# Fitting a minibinder to lactoylglutathione lyase

How can a small helical protein cover a surface where oily and charged groups lie side by side? This site on lactoylglutathione lyase mixes nonpolar L31, F35 and A55 with charged R7, E37 and R51. Burying the first kind is generally favorable, while burying the second is costly unless polar partners replace the lost water.

Target sequence: MELSATRIVTDDVDRLVAFYETVTGASVTRLHELFAELRTSGGTLAVASSRTVPAMGPGVAEAGANRSLVLDFLVGDVDEEYARLRPVLTDVVGEPRDMPWGNRSFLLRDPDGNLVNLFTPVSTVGGAPQI

Starting binder, 91 residues: GRDEMFRLVRFLLRFQSYPFAREREKLAELAEELDRRYEEGGSVEDAVEVFREMIRHLREKYGNSESPDAREQLEYFVEFALDLVEEELSQ

Predicted complex (target, then binder):
């Protein structure tokens, strides 16, 4: 079993794509004005217009309704990412901080309110981060 | 316009089977035909013809399914796709 993709349904594909291009520094593949993909080594994030929902059935998904989803992105250096992103971000939950389990995490929200966590392991002294 | 219609039909051919990594055999053939017509200077009507062939194929494959759910899912996709193509034609 594989998780082939995570798909976010949105009323504004361009706005959400722009956010994820800015935050990840990677290019998003636009299949159409209604649909885009961000491919990573760990999985695919898809951004789909709410106009695509009828293809699955009337009203089976609602744009902007996620309140419990967290997208975790492993980055090389979260402090460098924060410095790069701070001038252009509009919805930061908090500055980068150390977590007890050995990550340094930067929480923010995309334009639809989905939580995004950029994180980096913070310790290389004596070995890998603890599990 | 021409470019928009070709992009729409290409998207519909792929989106029909999302999140599969590649298109099913028949839909892959239609995508190749669409790309060939685009490169050869095909018109909006060429893209619509490929779209109609996609719909015909899906109806042949699933339209007589004994599963009511399969027939219903086919109609959801067909209605979605027709709405988009008709909107683009009106531009």
């Amino acid at each position: 079993m594989e998780l082939s993709a995570t798909r976010i349904v949105t009323d504004d594909v361009d706005r959400l794509v722009a956010f994820y291009e800015t935050v990840t520094g990677a290019s998003v593949t636009r299949l159409h004005e209604l649909f885009a993909e961000l491919r990573t080594s760990g999985g695919t994030l898809a951004v789909a217009s709410s106009r695509t929902v009828p293809a699955m059935g009337p009203g089976v998904a609602e744009a902007g309704a996620n309140r419990s989803l967290v997208l975790d992105f492993l980055v090389g250096d979260v402090d460098e990412e924060y410095a790069r992103l701070r001038p252009v971000l509009t919805d930061v939950v908090g500055e980068p901080r150390d977590m007890p389990w050995g990550n340094r995490s930067f929480l923010l929200r995309d334009p639809d309110g989905n939580l995004v966590n950029l994180f980096t392991p913070v310790s290389t002294v004596g070995g890998a981060p603890q599990i | 316009g021409r470019d928009e219609m070709f992009r729409l039909v290409r998207f519909l051919l792929r989106f029909q089977s999302y999140p599969f990594a590649r298109e099913r055999e028949k839909l892959a053939e239609l995508a190749e035909e669409l790309d060939r017509r685009y490169e050869e200077g095909g018109s909006v009507e060429d893209a619509v013809e490929v779209f109609r062939e996609m719909i015909r194929h899906l109806r042949e494959k699933y339209g007589n399914s004994e599963s009511p759910d399969a027939r219903e899912q086919l109609e959801y996709f067909v209605e979605f796709a027709l709405d988009l193509v008709e909107e683009e034609l009106s531009q």

Every structure and binding outcome here is computed rather than measured. Each round mutates the best binder so far, called the reference. Residues belong to the binder unless identified as the target's.

## Round 1: R7Y/F80L

R7 on helix 1 grazes target H32, and F80 on helix 4 rests against target T52 and A55. What do tyrosine and leucine do in their places?

Predicted binding is much weaker, and the starting design remains the reference. The mutant cannot be placed reliably on the target, so its contacts offer no explanation.

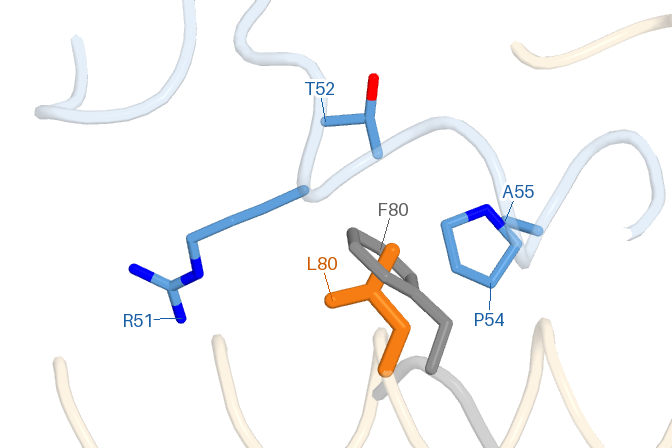
F80L beside target T52 and A55, with the old side chain gray, the new one orange and target residues blue. In every panel, a dashed line is a polar contact in that particular model; some don't hold up in repeat predictions, and the text doesn't count them.

## Round 2: P19E/F77M

P19 on helix 1 lies against target S4, while F77 on helix 4 just reaches target A55. How do glutamate and methionine compare?

Predicted binding is improved, making this the reference. E19 forms a salt bridge with target R7, and both M77 and Y76 settle against target A55. Charge pairing, a closer fit from flexible methionine, or both could be responsible.

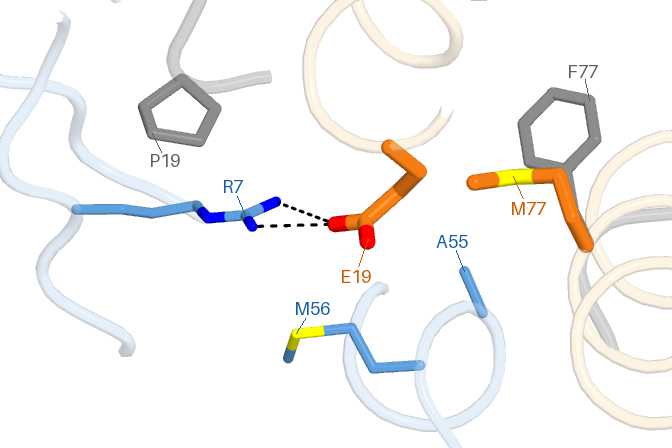
P19E/F77M near target R7, A55 and M56, with the old binder overlaid on the new pose.

## Round 3: R7V/Q16M/Y76N

On helix 1, R7 brushes target L31 and H32, and Q16 has no lasting contact. Y76 on helix 4 covers target A55, G57 and P58. What follows from replacing all three?

Predicted binding is stronger, and the mutations are carried forward. V7 brushes the same residues, M16 stays clear, and N76 keeps only target A55. Covering target G57 and P58 seems dispensable, though the contacts do not explain the gain.

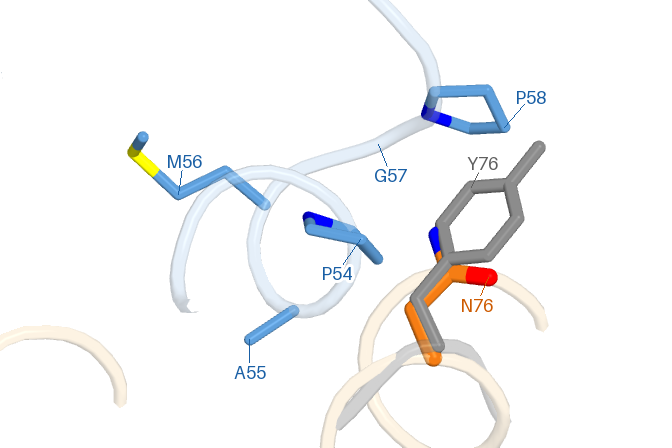
Y76N beside target A55, G57 and P58.

## Round 4: R14H/Y18M/N76V

On helix 1, R14 contacts target L31 and forms a salt bridge with target E37, close to target R39. Y18 lies against target A5, R7, F35 and A46 and hydrogen-bonds to the same glutamate. N76 meets target A55. How does this trio of mutations fare?

Predicted binding is sharply reduced, so the reference stands. H14 trades the salt bridge for a hydrogen bond, M18 retains only target F35, and V76 still meets target A55. A looser hold around target E37 is a plausible cause.

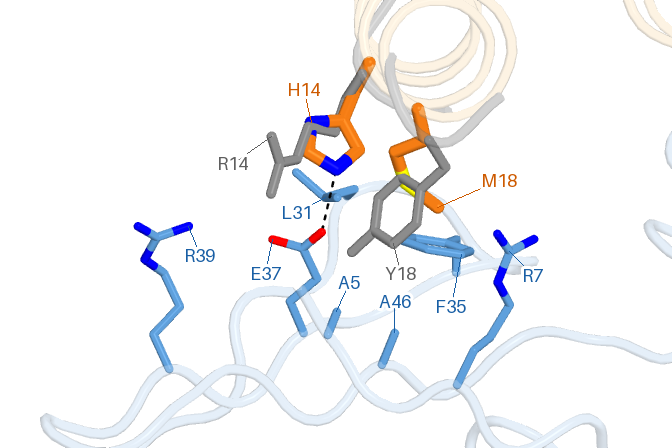
R14H/Y18M among target R7, L31, F35 and E37.

## Round 5: F11T/R14N/E19Y

F11 on helix 1 nestles among target L31, H32, L34 and F35, while R14 and E19 pair with target E37 and R7, respectively. What happens when they change together?

The set is predicted to be very harmful and is dropped. No dependable complex emerges, perhaps because a well-packed ring and both charge pairs disappear at once.

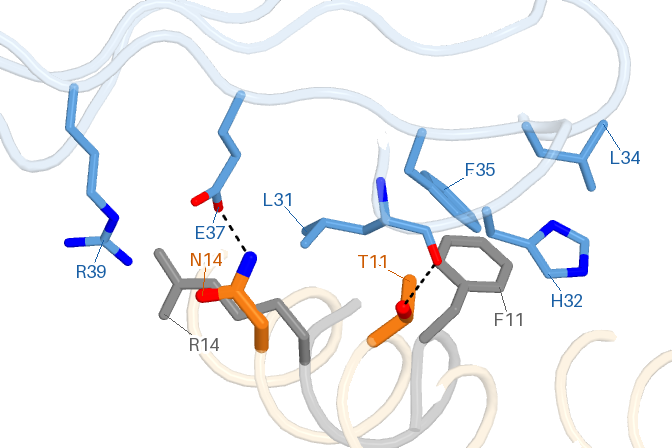
F11T/R14N near target L31, H32, F35 and E37.

## Round 6: F15G/E19R

F15 on helix 1 spans target F35, T52 and A55, and E19 pairs with target R7. What do glycine and arginine bring?

The reference stays, as predicted binding is far weaker. G15 loses contact, R19 only skims target A55 and M56, and F11 and Y18 lose some packing. Removing the ring probably leaves a gap, and reversing the charge may add to the cost.

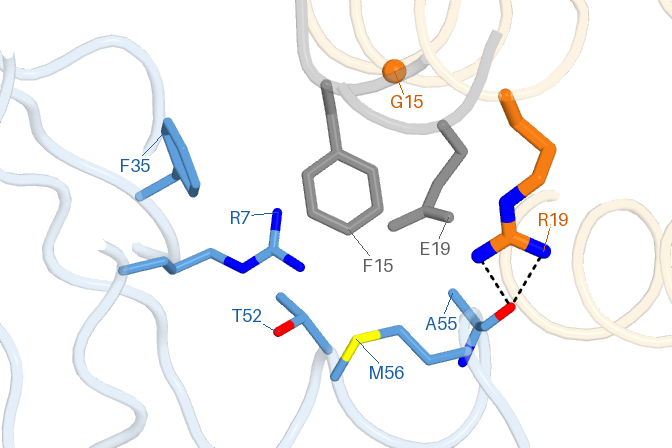
F15G/E19R with target R7, F35, T52 and A55.

## Round 7: Y18F/R24Q/N76T

Y18 lies on the target's strands and hydrogen-bonds to its E37. R24 on helix 2 grazes target S4, and N76 meets target A55. What is the effect of these substitutions?

Predicted binding is greatly reduced, and none is kept. F18 holds target A5 and F35 but loses target R7, A46 and the hydrogen bond. Q24 is out of contact, while T76 keeps target A55. The missing hydroxyl is the leading suspect, although it is not tested alone.

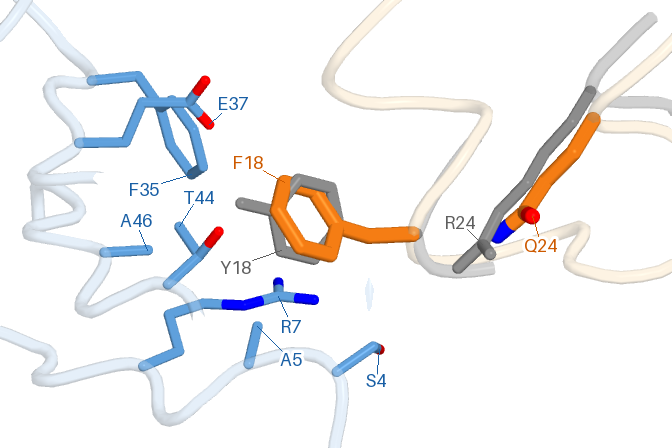
Y18F/R24Q near target S4, R7, F35 and E37.

## Round 8: R14S/R37K/N76Y

R14 engages target L31 and E37, binder R37 on helix 2 is off the interface, and N76 meets target A55. How do serine, lysine and tyrosine perform?

Predicted binding is weaker, leaving the reference in place. S14 loses the salt bridge and only brushes target L31, K37 stays clear, and Y76 shifts to target G57 and P58. Y18 also loses target A46. Either interface mutation could account for the decline.

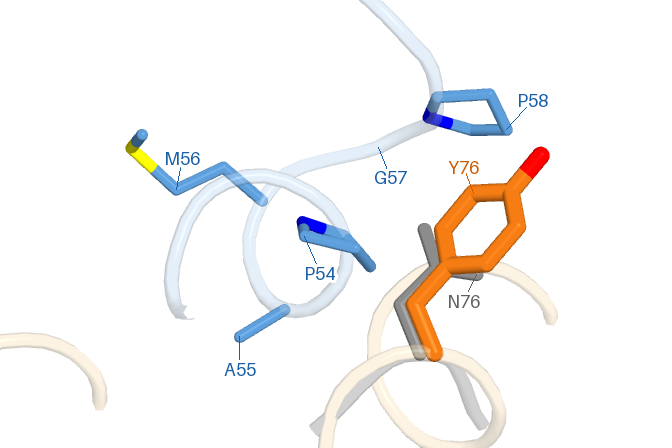
N76Y beside target A55, G57 and P58.

## Round 9: S17T/D69V/Q73N

S17 on helix 1 and D69 on helix 4 lack stable target contacts, while Q73 on helix 4 hydrogen-bonds to the backbone of target A55. Where does changing them lead?

Predicted binding is improved, and this becomes the reference. T17 and V69 remain off the interface, and N73 only just reaches target A55. That hydrogen bond appears expendable, but the contacts leave the gain unexplained.

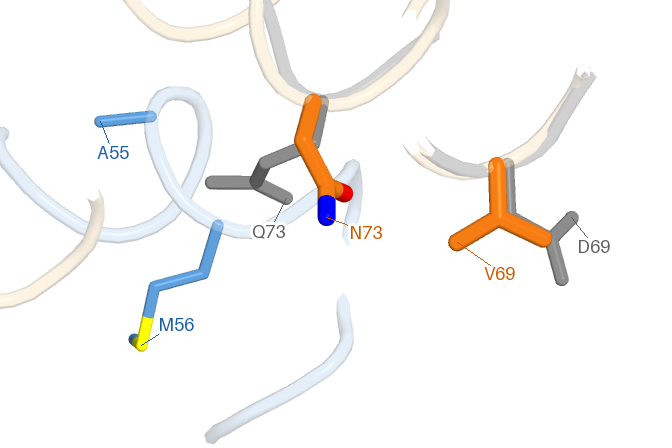
D69V/Q73N with target A55 and M56.

## Round 10: V7F/F11Y

V7 skims target L31 and H32, and F11 presses against both and target F35. What comes of enlarging the pair?

The mutations are predicted to be very harmful and are discarded. Y11 keeps the same partners and F7 grazes target L31, so no clear cause shows. Burying a hydroxyl or crowding in another ring might be costly.

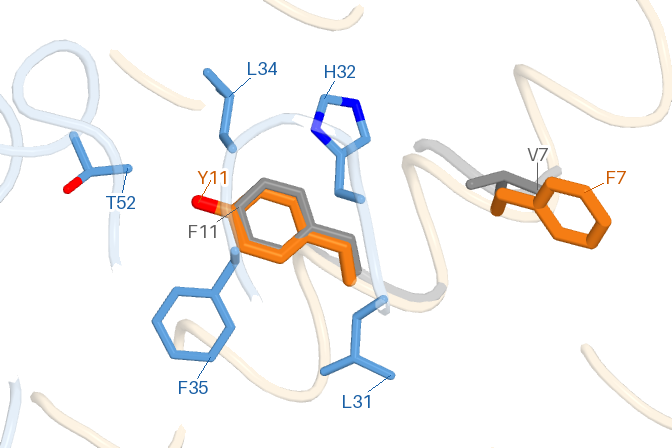
V7F/F11Y near target L31, H32 and F35.

## Round 11: E32R/E53R

Neither E32 on helix 2 nor E53 on helix 3 holds a target contact. Does reversing their charges matter?

Predicted binding is essentially unchanged, and the reference is retained. Both arginines stay off the interface, which probably explains why.

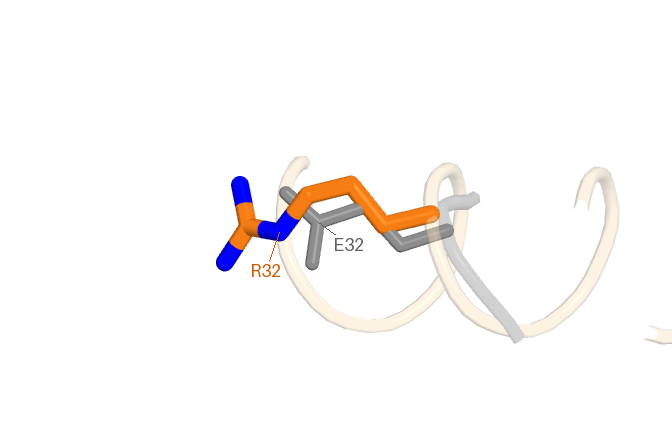
E32R, with no target residue near enough to draw.

## Round 12: R59E/E66P

R59 on helix 3 and E66 in a loop have no regular target partners. What about glutamate and proline here?

The pair is predicted to be harmless but is not adopted. Neither new residue engages the target, and the loop seems to tolerate proline's rigidity.

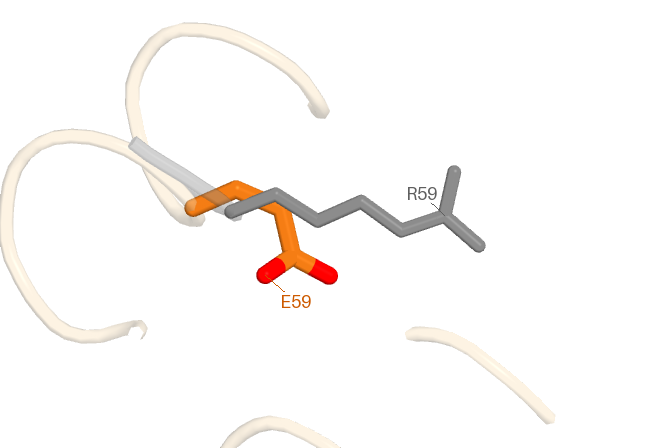
R59E, with no target residue in drawing range.

## Round 13: F15S/Y18R/F80Y

F15 and F80 share target T52 and A55, with F15 also reaching target F35. Y18 engages target R7, F35, E37 and A46. How do more polar side chains fare?

Predicted binding is much weaker, so the reference holds. S15 loses contact, R18 puts a positive charge near target R7, and Y80 keeps its partners. Lost packing and charge repulsion are the likely causes.

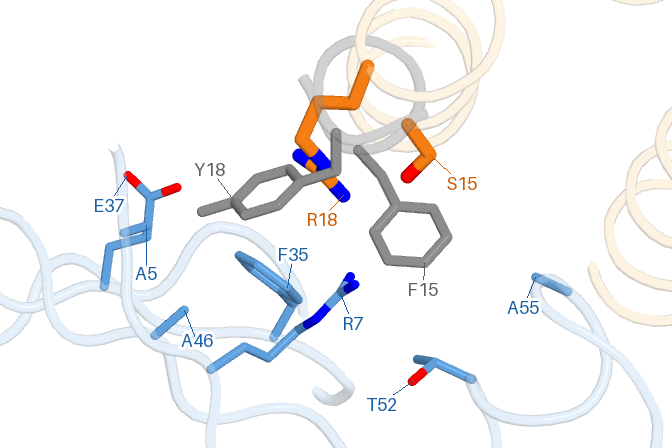
F15S/Y18R among target R7, F35, E37 and T52.

## Round 14: E32R/E53K/E72R

E32, E53 and E72, on helices 2, 3 and 4, make no sustained target contact. What if all become positive?

The reference is kept, with predicted binding about unchanged. The new residues find no target partners, suggesting that charge at these positions matters little.

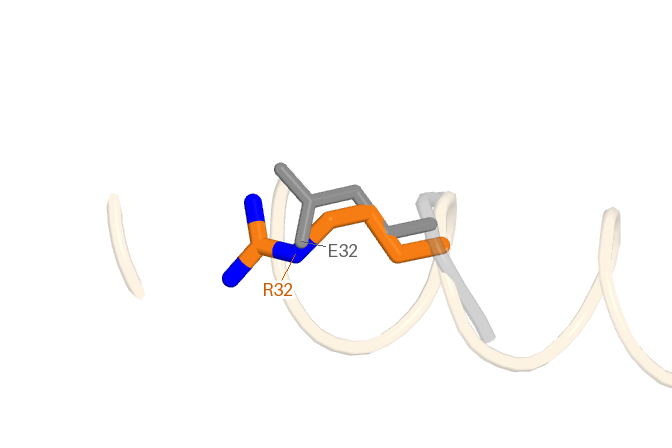
E32R, without any target residue close enough to show.

## Round 15: L8F/F11L/F80V

L8 on helix 1 leans on target H32, F11 on target L31, H32 and F35, and F80 on target T52 and A55. What does exchanging these for other nonpolar residues do?

Predicted binding is severely reduced, and the set is rejected. The binder's placement becomes uncertain. Shape may matter as well as hydrophobicity, though no single mutation can be blamed.

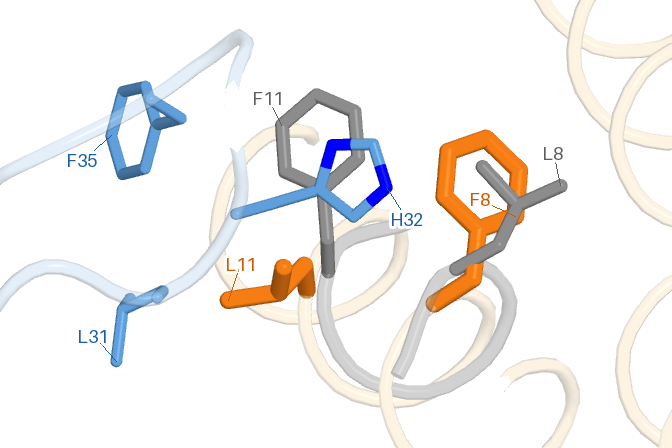
L8F/F11L beside target L31, H32 and F35.

## Round 16: F15L/F20L

F15 bridges target F35, T52 and A55, whereas loop residue F20 has no consistent contact. How does leucine serve at both?

Predicted binding is reduced, and the reference stays. L15 reaches only target F35, and L20 remains clear. N76 and M77 lose target A55, while F11 trades target L31 for L34. Leucine seems too small to span the target's strand and helix.

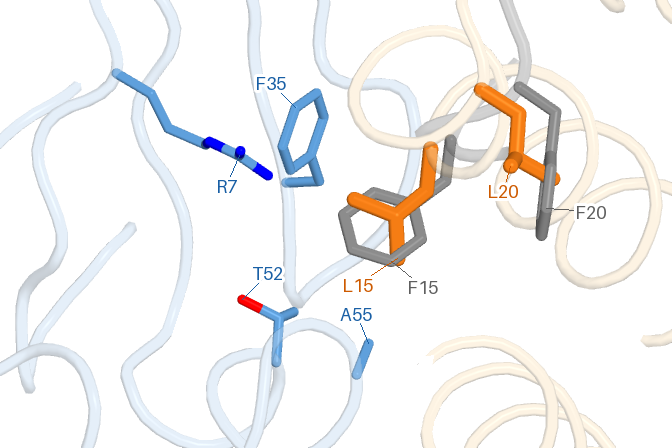
F15L/F20L with target F35, T52 and A55.

## Round 17: R14H/N73L/F80Q

R14 contacts target L31 and pairs with target E37, N73 grazes target A55, and F80 covers target T52 and A55. What results from this combination?

It is predicted to be very harmful and is not kept. H14 replaces the salt bridge with a hydrogen bond, and L73 still grazes target A55. Q80 hydrogen-bonds to the backbone of target R51 but loses target T52, while F15 loses target A55. The new hydrogen bonds apparently cannot repay these losses.

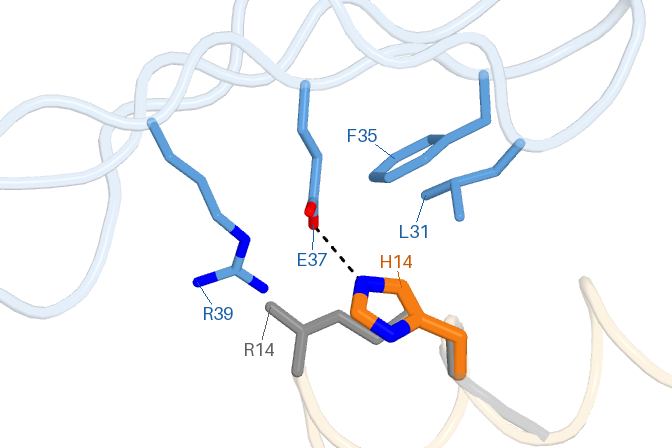
R14H near target L31, E37 and R39.

## Round 18: F15L/N76L/F80Q

F15, N76 and F80 all meet target A55, with both rings also on target T52 and F15 on target F35. How do two leucines and a glutamine compare?

Predicted binding is far weaker, and the reference remains. No trustworthy arrangement is found, possibly because both rings covering the target's helix are gone.

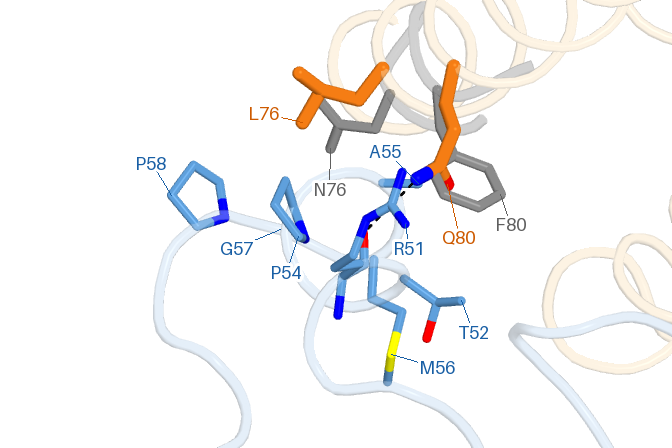
N76L/F80Q beside target R51, T52 and A55.

## What this target wants from a binder

The best design comes from round 9 and carries R7V/Q16M/S17T/P19E/D69V/Q73N/Y76N/F77M. Its predicted binding is much stronger than the starting design's, and its interface is modelled with confidence.

Final sequence: GRDEMFVLVRFLLRFMTYEFAREREKLAELAEELDRRYEEGGSVEDAVEVFREMIRHLREKYGNSESPVARENLENMVEFALDLVEEELSQ

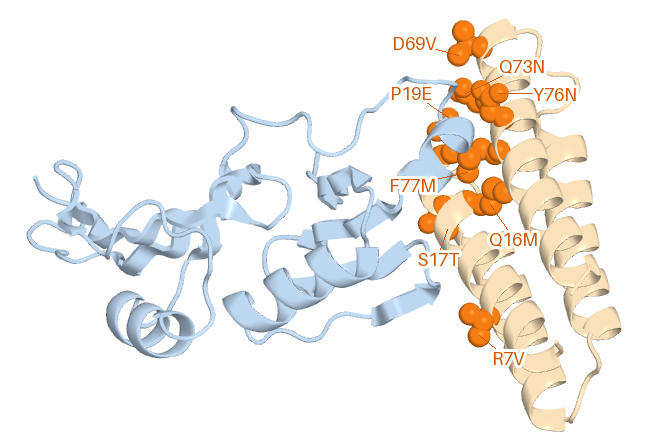
The final complex, with the target pale blue, the binder pale orange and mutated side chains as orange spheres.

The predictions favor an aromatic core: F11 against target L31, H32 and F35, F15 spanning target F35, T52 and A55, and F80 over target T52 and A55. Beside it, they favor R14 and Y18, which give target E37 a salt bridge and a hydrogen bond. Asparagine at 76 and methionine at 77 suit target A55, though each arrives with other mutations.

L8 and L84 rest on target H32 and L34, respectively, and E87 pairs with target R51, but their individual worth is untested. E19 is retained, although its salt bridge is not among the final contacts.

The predictions disfavor combinations that shrink the core rings or make them more polar, remove the charge at 14 or the hydroxyl at 18, or put a positive charge beside target R7. The charge reversals tried at 32, 53, 59 and 72 leave predicted binding about unchanged.